The target is an acyl-CoA thioesterase from a bacterium of the PVC group, possibly a single domain of the protein. The site combines a helical face, exposed strands and a neighbouring loop. The binder is a nanobody of 123 residues, numbered sequentially along the chain rather than by an antibody scheme.

Target sequence: MRVPDEVIDENGHVNNVAYVQWMQDVAIRHFRALGGEEALGESGATWVARAHRIEYLRPAFAGDALEIATWIADVGRVSSKRCYEFFRAGEEKPLARGETDWVLVDIASGRPKRIPENLHALFKRG

Starting nanobody: QVQLVESGGGLVQAGGSLRLSCTASGRTFFIRIMAWFRQAPGKERDRVSAISVLFGKTWYHDSVKGRFTISRDNAKNTVYLQMNSLKPEDTAVYYCAAIVFDIGSGDGFEFYWGQGTQVTVSS

Structure prediction before any mutation:
């Protein structure tokens, strides 16, 4: 992806908050690409982000081409830990690292819901 | 800490349509699910529909499936309920709700409610 001007702060760097949006965006895309929405089906369940943790290692600038690696590091009873690494294209060292605790909830009640076994299997294939 | 303002209620003939909207303000960053409830006279408040903020996943009570559509505009923190093919039994006060993840509140989730908007469907 390319860094848009809208996320550049007054110091000329990518705004730290922009990384949170990108983590969420890529998590949603990856989950859908794995077939996760089909696996949840009509269960009435959805994911919510409980916590984000971000390490900012080097700055990014307007016009940079970024590559985002994401993977599911752990799957618990009601939660899943997702990790992210951000790279400037062509560079080996990350610009930032992130983690998100995702909780499966029943959409009608908002209460945590057990992650079904078919999602455990799906996450293992990645 | 979250304020919800509903609009779009009113009187409509059976078979007609209304569109409700609800705009959230305040600490909206923590909102995870937005929902519509309704309460008919003498009845308990009942769930109508819900939408997740991040995934856009929707849920509908069986009594409204195929007639009502929930949607949201993330940029405006606004959720809509398009109500088509309205029936007299849809008459109720409709409430917007936000489900907020707050680690300091018991199981981590709290509900915030709007003031309600009256929908009346005449035969």
């Amino acid at each position: 992806m390319r860094v848009p001007d809208e996320v550049i702060d007054e110091n000329g760097h990518v705004n730290n908050v922009a990384y949170v949006q990108w983590m969420q965006d890529v998590a949603i895309r990856h989950f859908r690409a794995l077939g996760g929405e089909e696996a949840l089906g009509e269960s009435g369940a959805t994911w919510v982000a409980r916590a984000h943790r971000i390490e900012y290692l080097r700055p990014a600038f307007a016009g940079d081409a970024l590559e985002i690696a994401t993977w599911i590091a752990d799957v618990g009873r009601v939660s899943s830990k997702r990790c992210y690494e951000f790279f400037r294209a062509g560079e080996e060292k990350p610009l930032a690292r992130g983690e998100t605790d995702w909780v499966l909830v029943d959409i009608a009640s908002g209460r945590p819901k057990r992650i079904p076994e078919n999602l455990h299997a799906l996450f293992k294939r990645g | 800490q979250v304020q919800l303002v509903e609009s779009g209620g009113g009187l409509v003939q059976a078979g007609g349509s209304l569109r409700l909207s609800c705009t959230a303000s305040g600490r909206t960053f923590f909102i995870r699910i937005m929902a519509w409830f309704r309460q008919a006279p003498g009845k308990e408040r009942d769930r109508v529909s819900a939408i997740s903020v991040l995934f856009g996943k929707t849920w509908y009570h069986d009594s409204v499936k195929g007639r009502f559509t929930i949607s949201r505009d993330n940029a405006k923190n606004t959720v809509y309920l398009q109500m088509n093919s309205l029936k007299p039994e849809d008459t109720a006060v409709y409430y917007c709700a936000a489900i907020v993840f707050d680690i300091g509140s018991g199981d981590g989730f709290e509900f915030y409610w709007g003031q309600g908007t009256q929908v009346t469907v005449s035969s």

On the target, the helices contribute Q24, I28, F31, R32 and E37, the strands include A45 to R50 and W102 to D106, and the loop runs from I107 to P112. Every structure and effect here comes from computer prediction, and none has been confirmed by experiment. Each mutant is built on and compared with the template, the leading design at that point. Replacements always refer to the nanobody.

What does L54Y/F109D do to the starting design? L54 in CDR2 rests against the target's Q24 and W102, while F109 in CDR3 covers the target's V48, V105 and P112. Computed binding drops sharply, and the mutant has no reliable docked structure. A charge on a nonpolar patch could be costly, as could a larger ring at position 54, but the two effects cannot be separated.

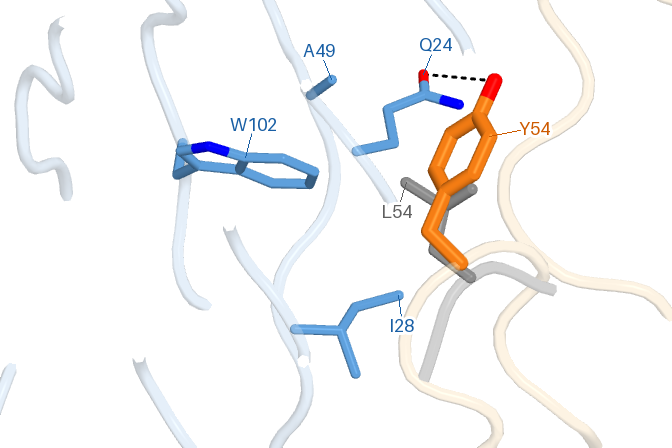
L54Y with the old side chain in gray, the new one in orange, and target residues Q24, I28, A49 and W102 in blue. Here and below, any dashes link polar atoms that lie close in one sampled model; the text goes by what most predictions agree on, which may be fewer bonds.

How does F55L fare? F55 in CDR2 lies against the target's I28, F31 and W47, and its backbone hydrogen-bonds to the target's R32. The replacement is predicted to impair binding. Leucine still reaches I28 and W47 but loses F31 and the hydrogen bond, which suggests that it fills this hydrophobic pocket less well than a flat ring.

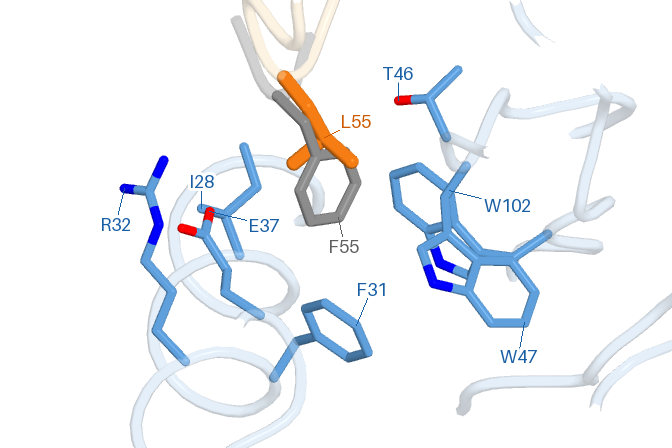
F55L among the target's I28, F31, R32 and W47.

What about S52L/I99A? S52 in CDR2 touches and hydrogen-bonds to the target's T46, and I99 in CDR3 meets the target's G110. Computed binding falls steeply, with no dependable placement of the nanobody. Leucine has no hydroxyl to offer T46 and may crowd it, although neither replacement is tested alone.

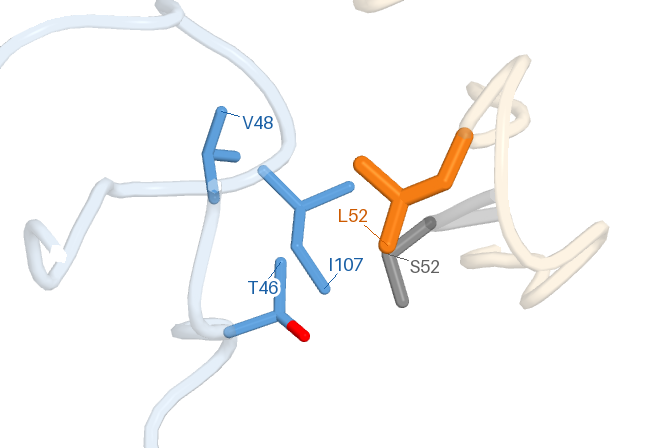
S52L beside the target's T46, V48 and I107.

Does D107T/F109Y shift the balance? The nanobody's D107 forms a salt bridge with the target's R111, and F109 sits on the target's V48, V105 and P112. Predicted binding is essentially unchanged, so the template stays. Threonine only grazes R111, while tyrosine moves over to G110 and R111 and hydrogen-bonds to the arginine. The new contacts may offset the lost ones.

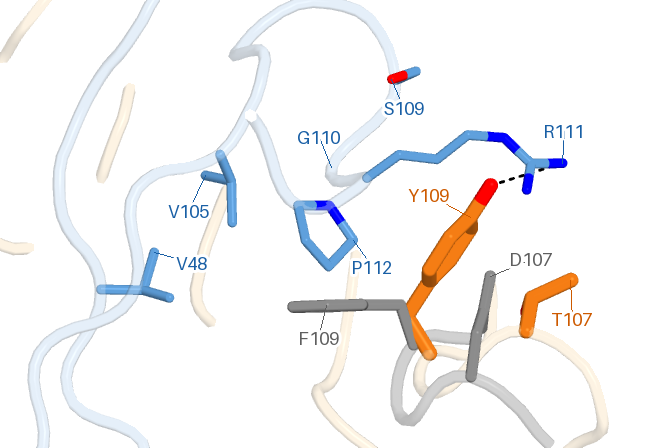
D107T/F109Y near the target's V48, V105, G110, R111 and P112.

What happens with I103F? This CDR3 isoleucine has no lasting contact with the target. Computed binding holds level, and the replacement is not kept. The new ring reaches the target's R50, but the nanobody's F101 leaves R50 for the target's V105 and G110, and its F109 loses V105. Contacts seem to be reshuffled with no net benefit.

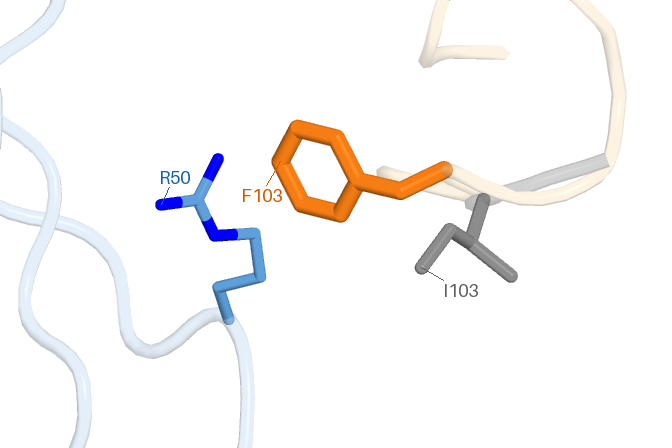
I103F next to the target's R50.

And I103E/F111W? The nanobody's I103 makes no steady contact, and its F111, also in CDR3, just brushes the target's S109. The pair is predicted to improve binding and becomes the template. Tryptophan settles against S109, while the glutamate finds no stable partner. The larger ring's reach is a plausible explanation, though the pairing leaves the credit uncertain.

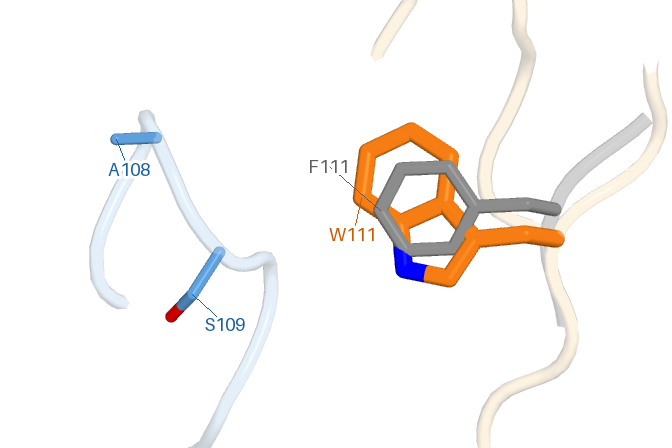
F111W beside the target's A108 and S109.

Where does T58M/F109M lead? T58 in CDR2 skims the target's I107, and F109 now leans on the target's P112. Computed binding goes up, and both replacements join the template. M58 stays at the edge of I107, and M109 makes only glancing contact with the target's V48, V105 and G110. These contacts do not explain the gain.

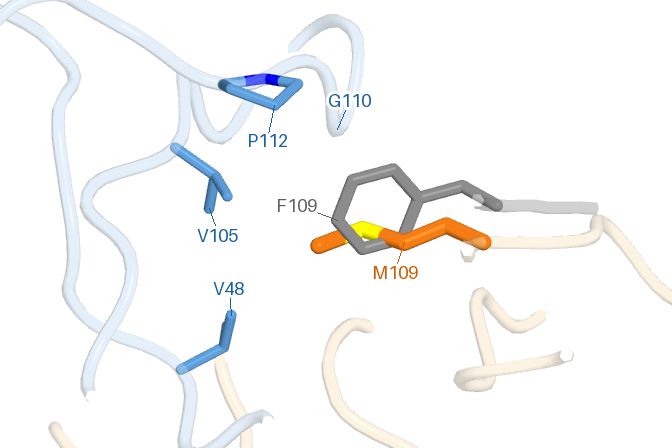
F109M near the target's V48, V105, G110 and P112.

What is the effect of K57L? K57 in CDR2 forms a salt bridge with the target's E37, hydrogen-bonds to the backbone of A45, and lies along T46 and I107. Computed binding goes down. Leucine touches E37 and T46 but can make neither polar interaction, which probably accounts for the loss. A new salt bridge between the nanobody's K65 and the target's E42 is not enough to compensate.

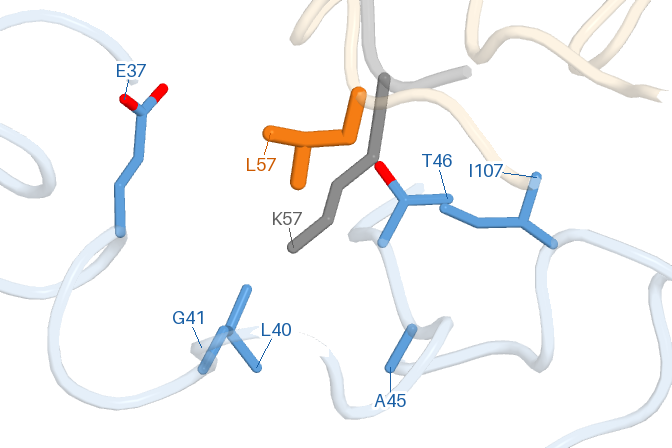
K57L among the target's E37, A45, T46 and I107.

How about I33V, a difference of one carbon? I33 in CDR1 presses against the target's I107. The shorter side chain is predicted to impair binding. Valine hardly reaches I107, so the missing methyl group appears to provide useful hydrophobic contact with this loop.

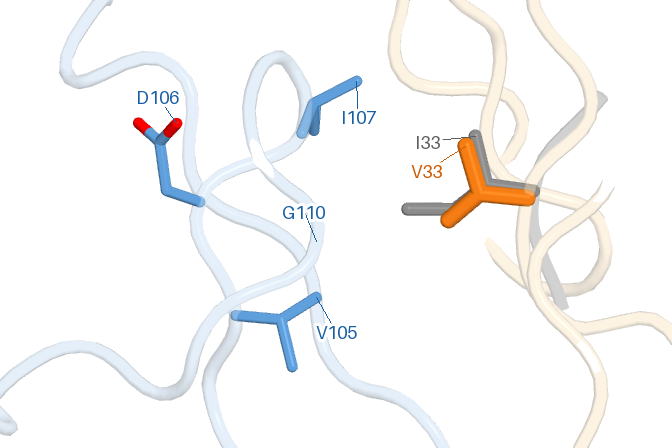
I33V near the target's V105, D106, I107 and G110.

What comes of S52G/F55I? S52 holds its hydrogen bond to the target's T46, and F55 occupies the pocket of the target's I28, F31 and W47. Computed binding declines. Glycine gives up T46, isoleucine retains only W47, and the nanobody's K57 loses its salt bridge to the target's E37. Several CDR2 contacts seem to loosen together, with no way to apportion the cost.

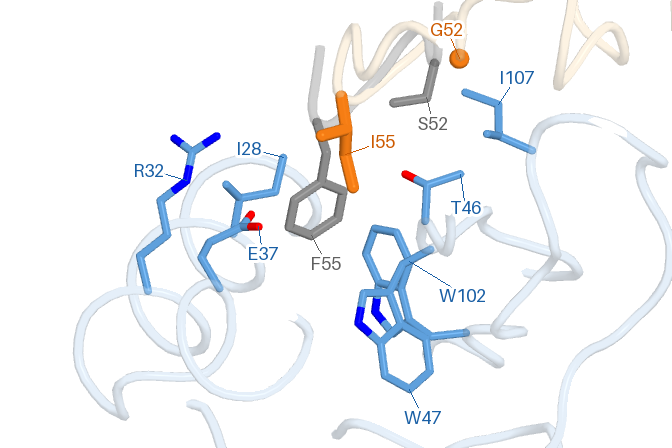
S52G/F55I with the target's I28, E37, T46, W47 and I107.

How does the interface respond to K57S/F101L? K57 pairs with the target's E37 and the backbone of A45, while F101 in CDR3 spans the target's V48, A49 and R50. The mutant is predicted to impair binding. Serine forms no salt bridge and only skirts A45, T46 and I107, and leucine keeps R50 alone. The result fits the earlier loss with K57L, though reduced coverage of the strand may contribute too.

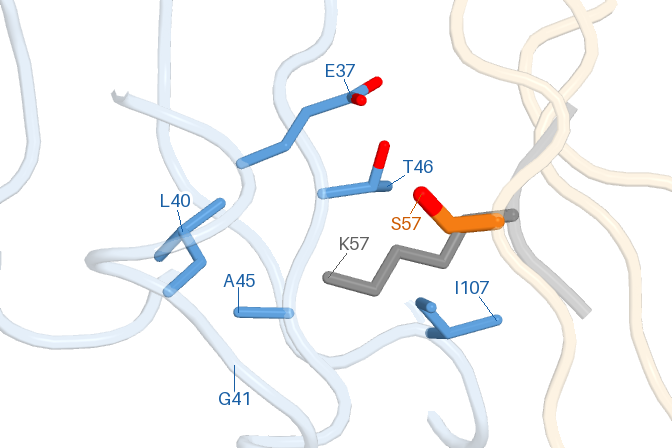
K57S near the target's E37, A45, T46 and I107.

What does R32K/F101W bring? The nanobody's R32, in CDR1, touches the target's V48 and hydrogen-bonds to the backbone of A49, and F101 lies over the target's V48, A49 and R50. Computed binding rises, making this the new template. Lysine preserves both of the arginine's interactions, while tryptophan covers V48 and R50 and extends to the target's V103. The broader ring is the likelier source of the gain, but it is not tested separately.

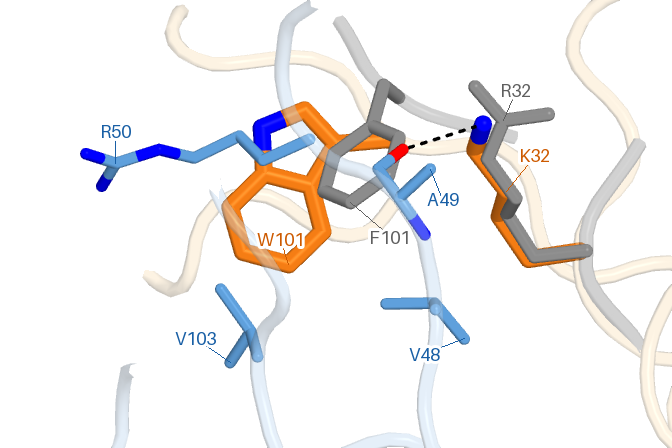
R32K/F101W over the target's V48, A49, R50 and V103.

What follows from F55W/W59S? In this template F55 contacts the target's I28, F31, W47 and W102, and W59 in CDR2 covers the target's I107 and A108. Computed binding goes down. W55 keeps all four neighbours and hydrogen-bonds to the target's E37, but the backbone bond to the target's R32 is gone. S59 loses A108, and the nanobody's R47 and K57 lose their hydrogen bonds to the target backbone. Poorer coverage of the loop may be responsible, so this says little about tryptophan at 55 by itself.

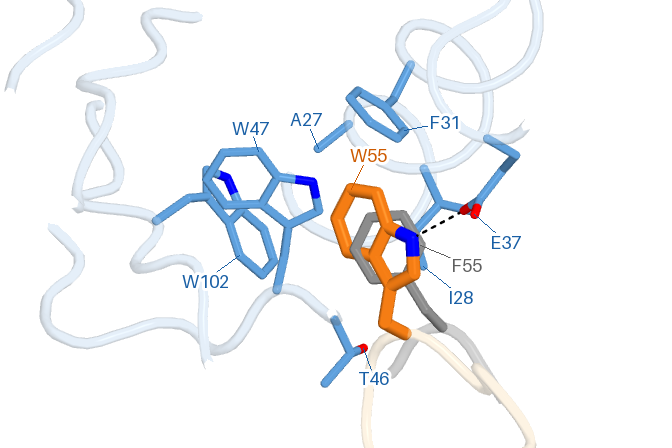
F55W among the target's I28, F31, E37, W47 and W102.

Does S105D matter? This CDR3 serine makes no persistent contact with the target. Predicted binding stays about the same, and the template is retained. Aspartate has no partner either, so the added charge probably faces solvent.

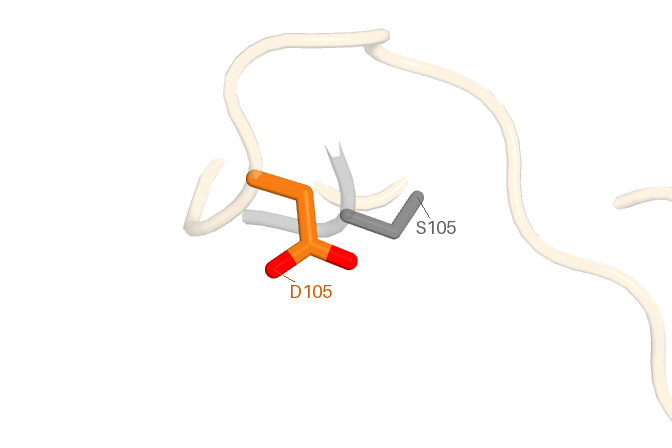
S105D, with no target residue close enough to be drawn.

How does S52A/F55N compare? S52 supplies a hydroxyl to the target's T46, and F55 supplies the ring in the helix-lined pocket. The pair is predicted to impair binding. Alanine still touches T46, and asparagine takes over hydrogen bonding to it, but position 55 loses all its hydrophobic contacts. A small amide is probably a poor substitute in such nonpolar surroundings.

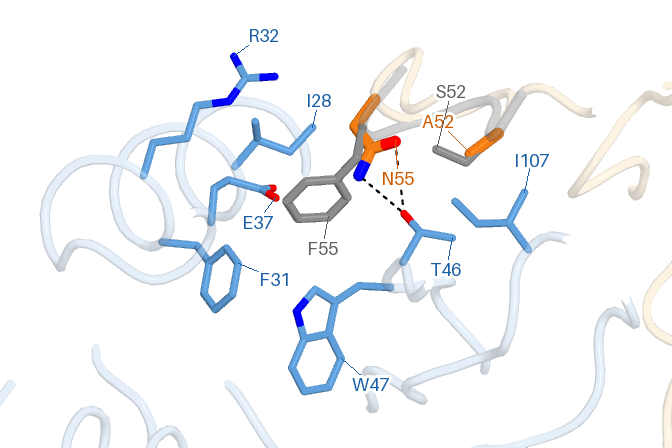
S52A/F55N with the target's I28, F31, T46 and W47.

What about I51D/I99T? I51 in CDR2 is at the fringe of the target's I107, and I99 now only grazes the target's S109 and G110. Computed binding shows no real change, and neither replacement is carried forward. D51 remains marginal and T99 has no regular contact, consistent with neither side chain contributing much directly.

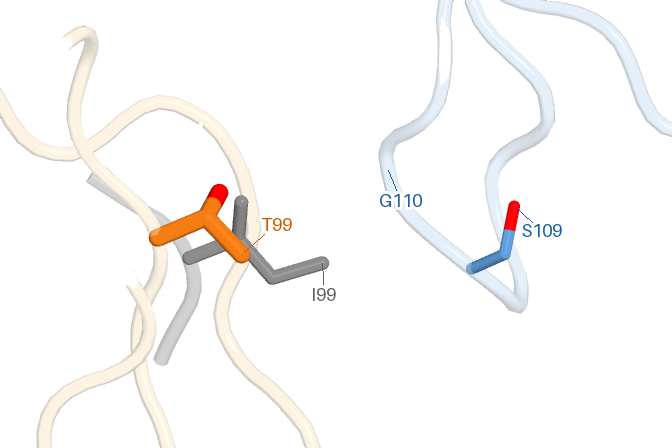
I99T near the target's S109 and G110.

What happens when I99G removes that side chain altogether? I99 has only its light contact with the target's S109 and G110. The replacement is predicted to improve binding and enters the template. Glycine makes no steady contact itself, but the nanobody's E103 now forms a salt bridge with the target's R50, and its D107 lies closer against the target's R111. Glycine may let CDR3 settle in a way that threonine does not. This also points toward S52L as the trouble in S52L/I99A, without proving it.

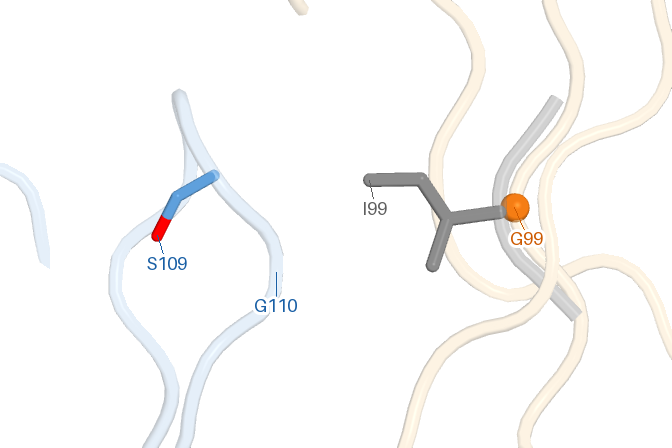
I99G near the target's S109 and G110.

How does A50R/L54F turn out? The nanobody's A50, in CDR2, sits against the target's I107, and L54 against the target's Q24 and W102. Computed binding drops by a large margin. Arginine hydrogen-bonds to the backbone of I107 and A108, and phenylalanine keeps both of leucine's neighbours. However, the nanobody's I33 loses I107, its R47 loses side-chain contact with A108, and F55 loses its backbone hydrogen bond. The added bulk probably displaces established contacts, though either replacement could be responsible.

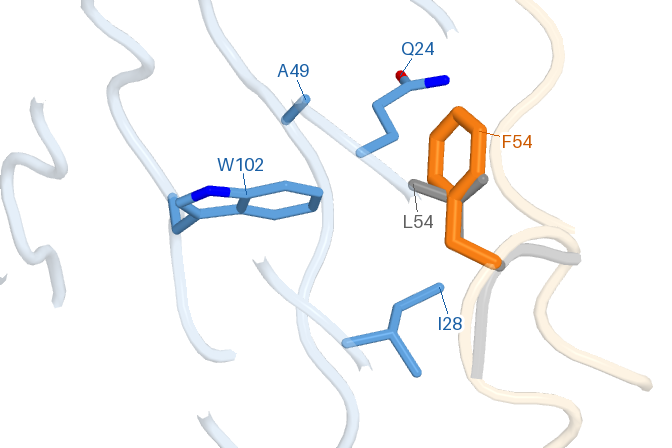
L54F beside the target's Q24, I28, A49 and W102.

The best design overall carries R32K/T58M/I99G/F101W/I103E/F109M/F111W. Its predicted binding is far better than that of the starting nanobody, and its interface is modelled with confidence.

Final nanobody: QVQLVESGGGLVQAGGSLRLSCTASGRTFFIKIMAWFRQAPGKERDRVSAISVLFGKMWYHDSVKGRFTISRDNAKNTVYLQMNSLKPEDTAVYYCAAGVWDEGSGDGMEWYWGQGTQVTVSS

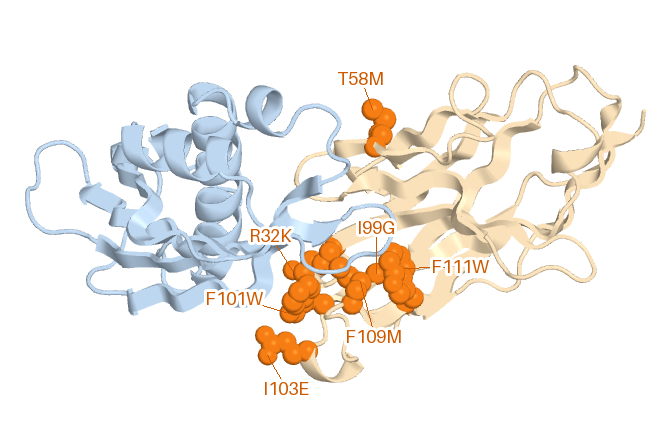
The whole final complex, with the target in pale blue, the nanobody in pale orange and the side chains that differ from the start as orange spheres.

For this target, the predictions favor a largely preserved CDR2: phenylalanine at 55 for the pocket of the target's I28, F31, W47 and W102, lysine at 57 for E37, a small hydroxyl at 52 for T46, and leucine at 54 against Q24 and W102. The target's I107 and A108 are best served by the nanobody's I33, A50 and W59, with framework R47 hydrogen-bonding to the loop backbone. Lysine or arginine at 32 can bond to the backbone of the target's A49.

CDR3 leaves more room for change. The favored combination has glycine at 99, tryptophan at 101 over the target's strands, methionine at 109, tryptophan at 111, and acidic residues at 103 and 107 facing the target's R50 and R111. Several of these arrived in pairs, so their individual value is uncertain. The predictions argue against shortening position 33, removing the charge at 57 or giving up the ring at 55. They also counsel caution with extra bulk at 50, 52 or 54 and with a charge at 109, each of which appears only in double mutants with large computed losses.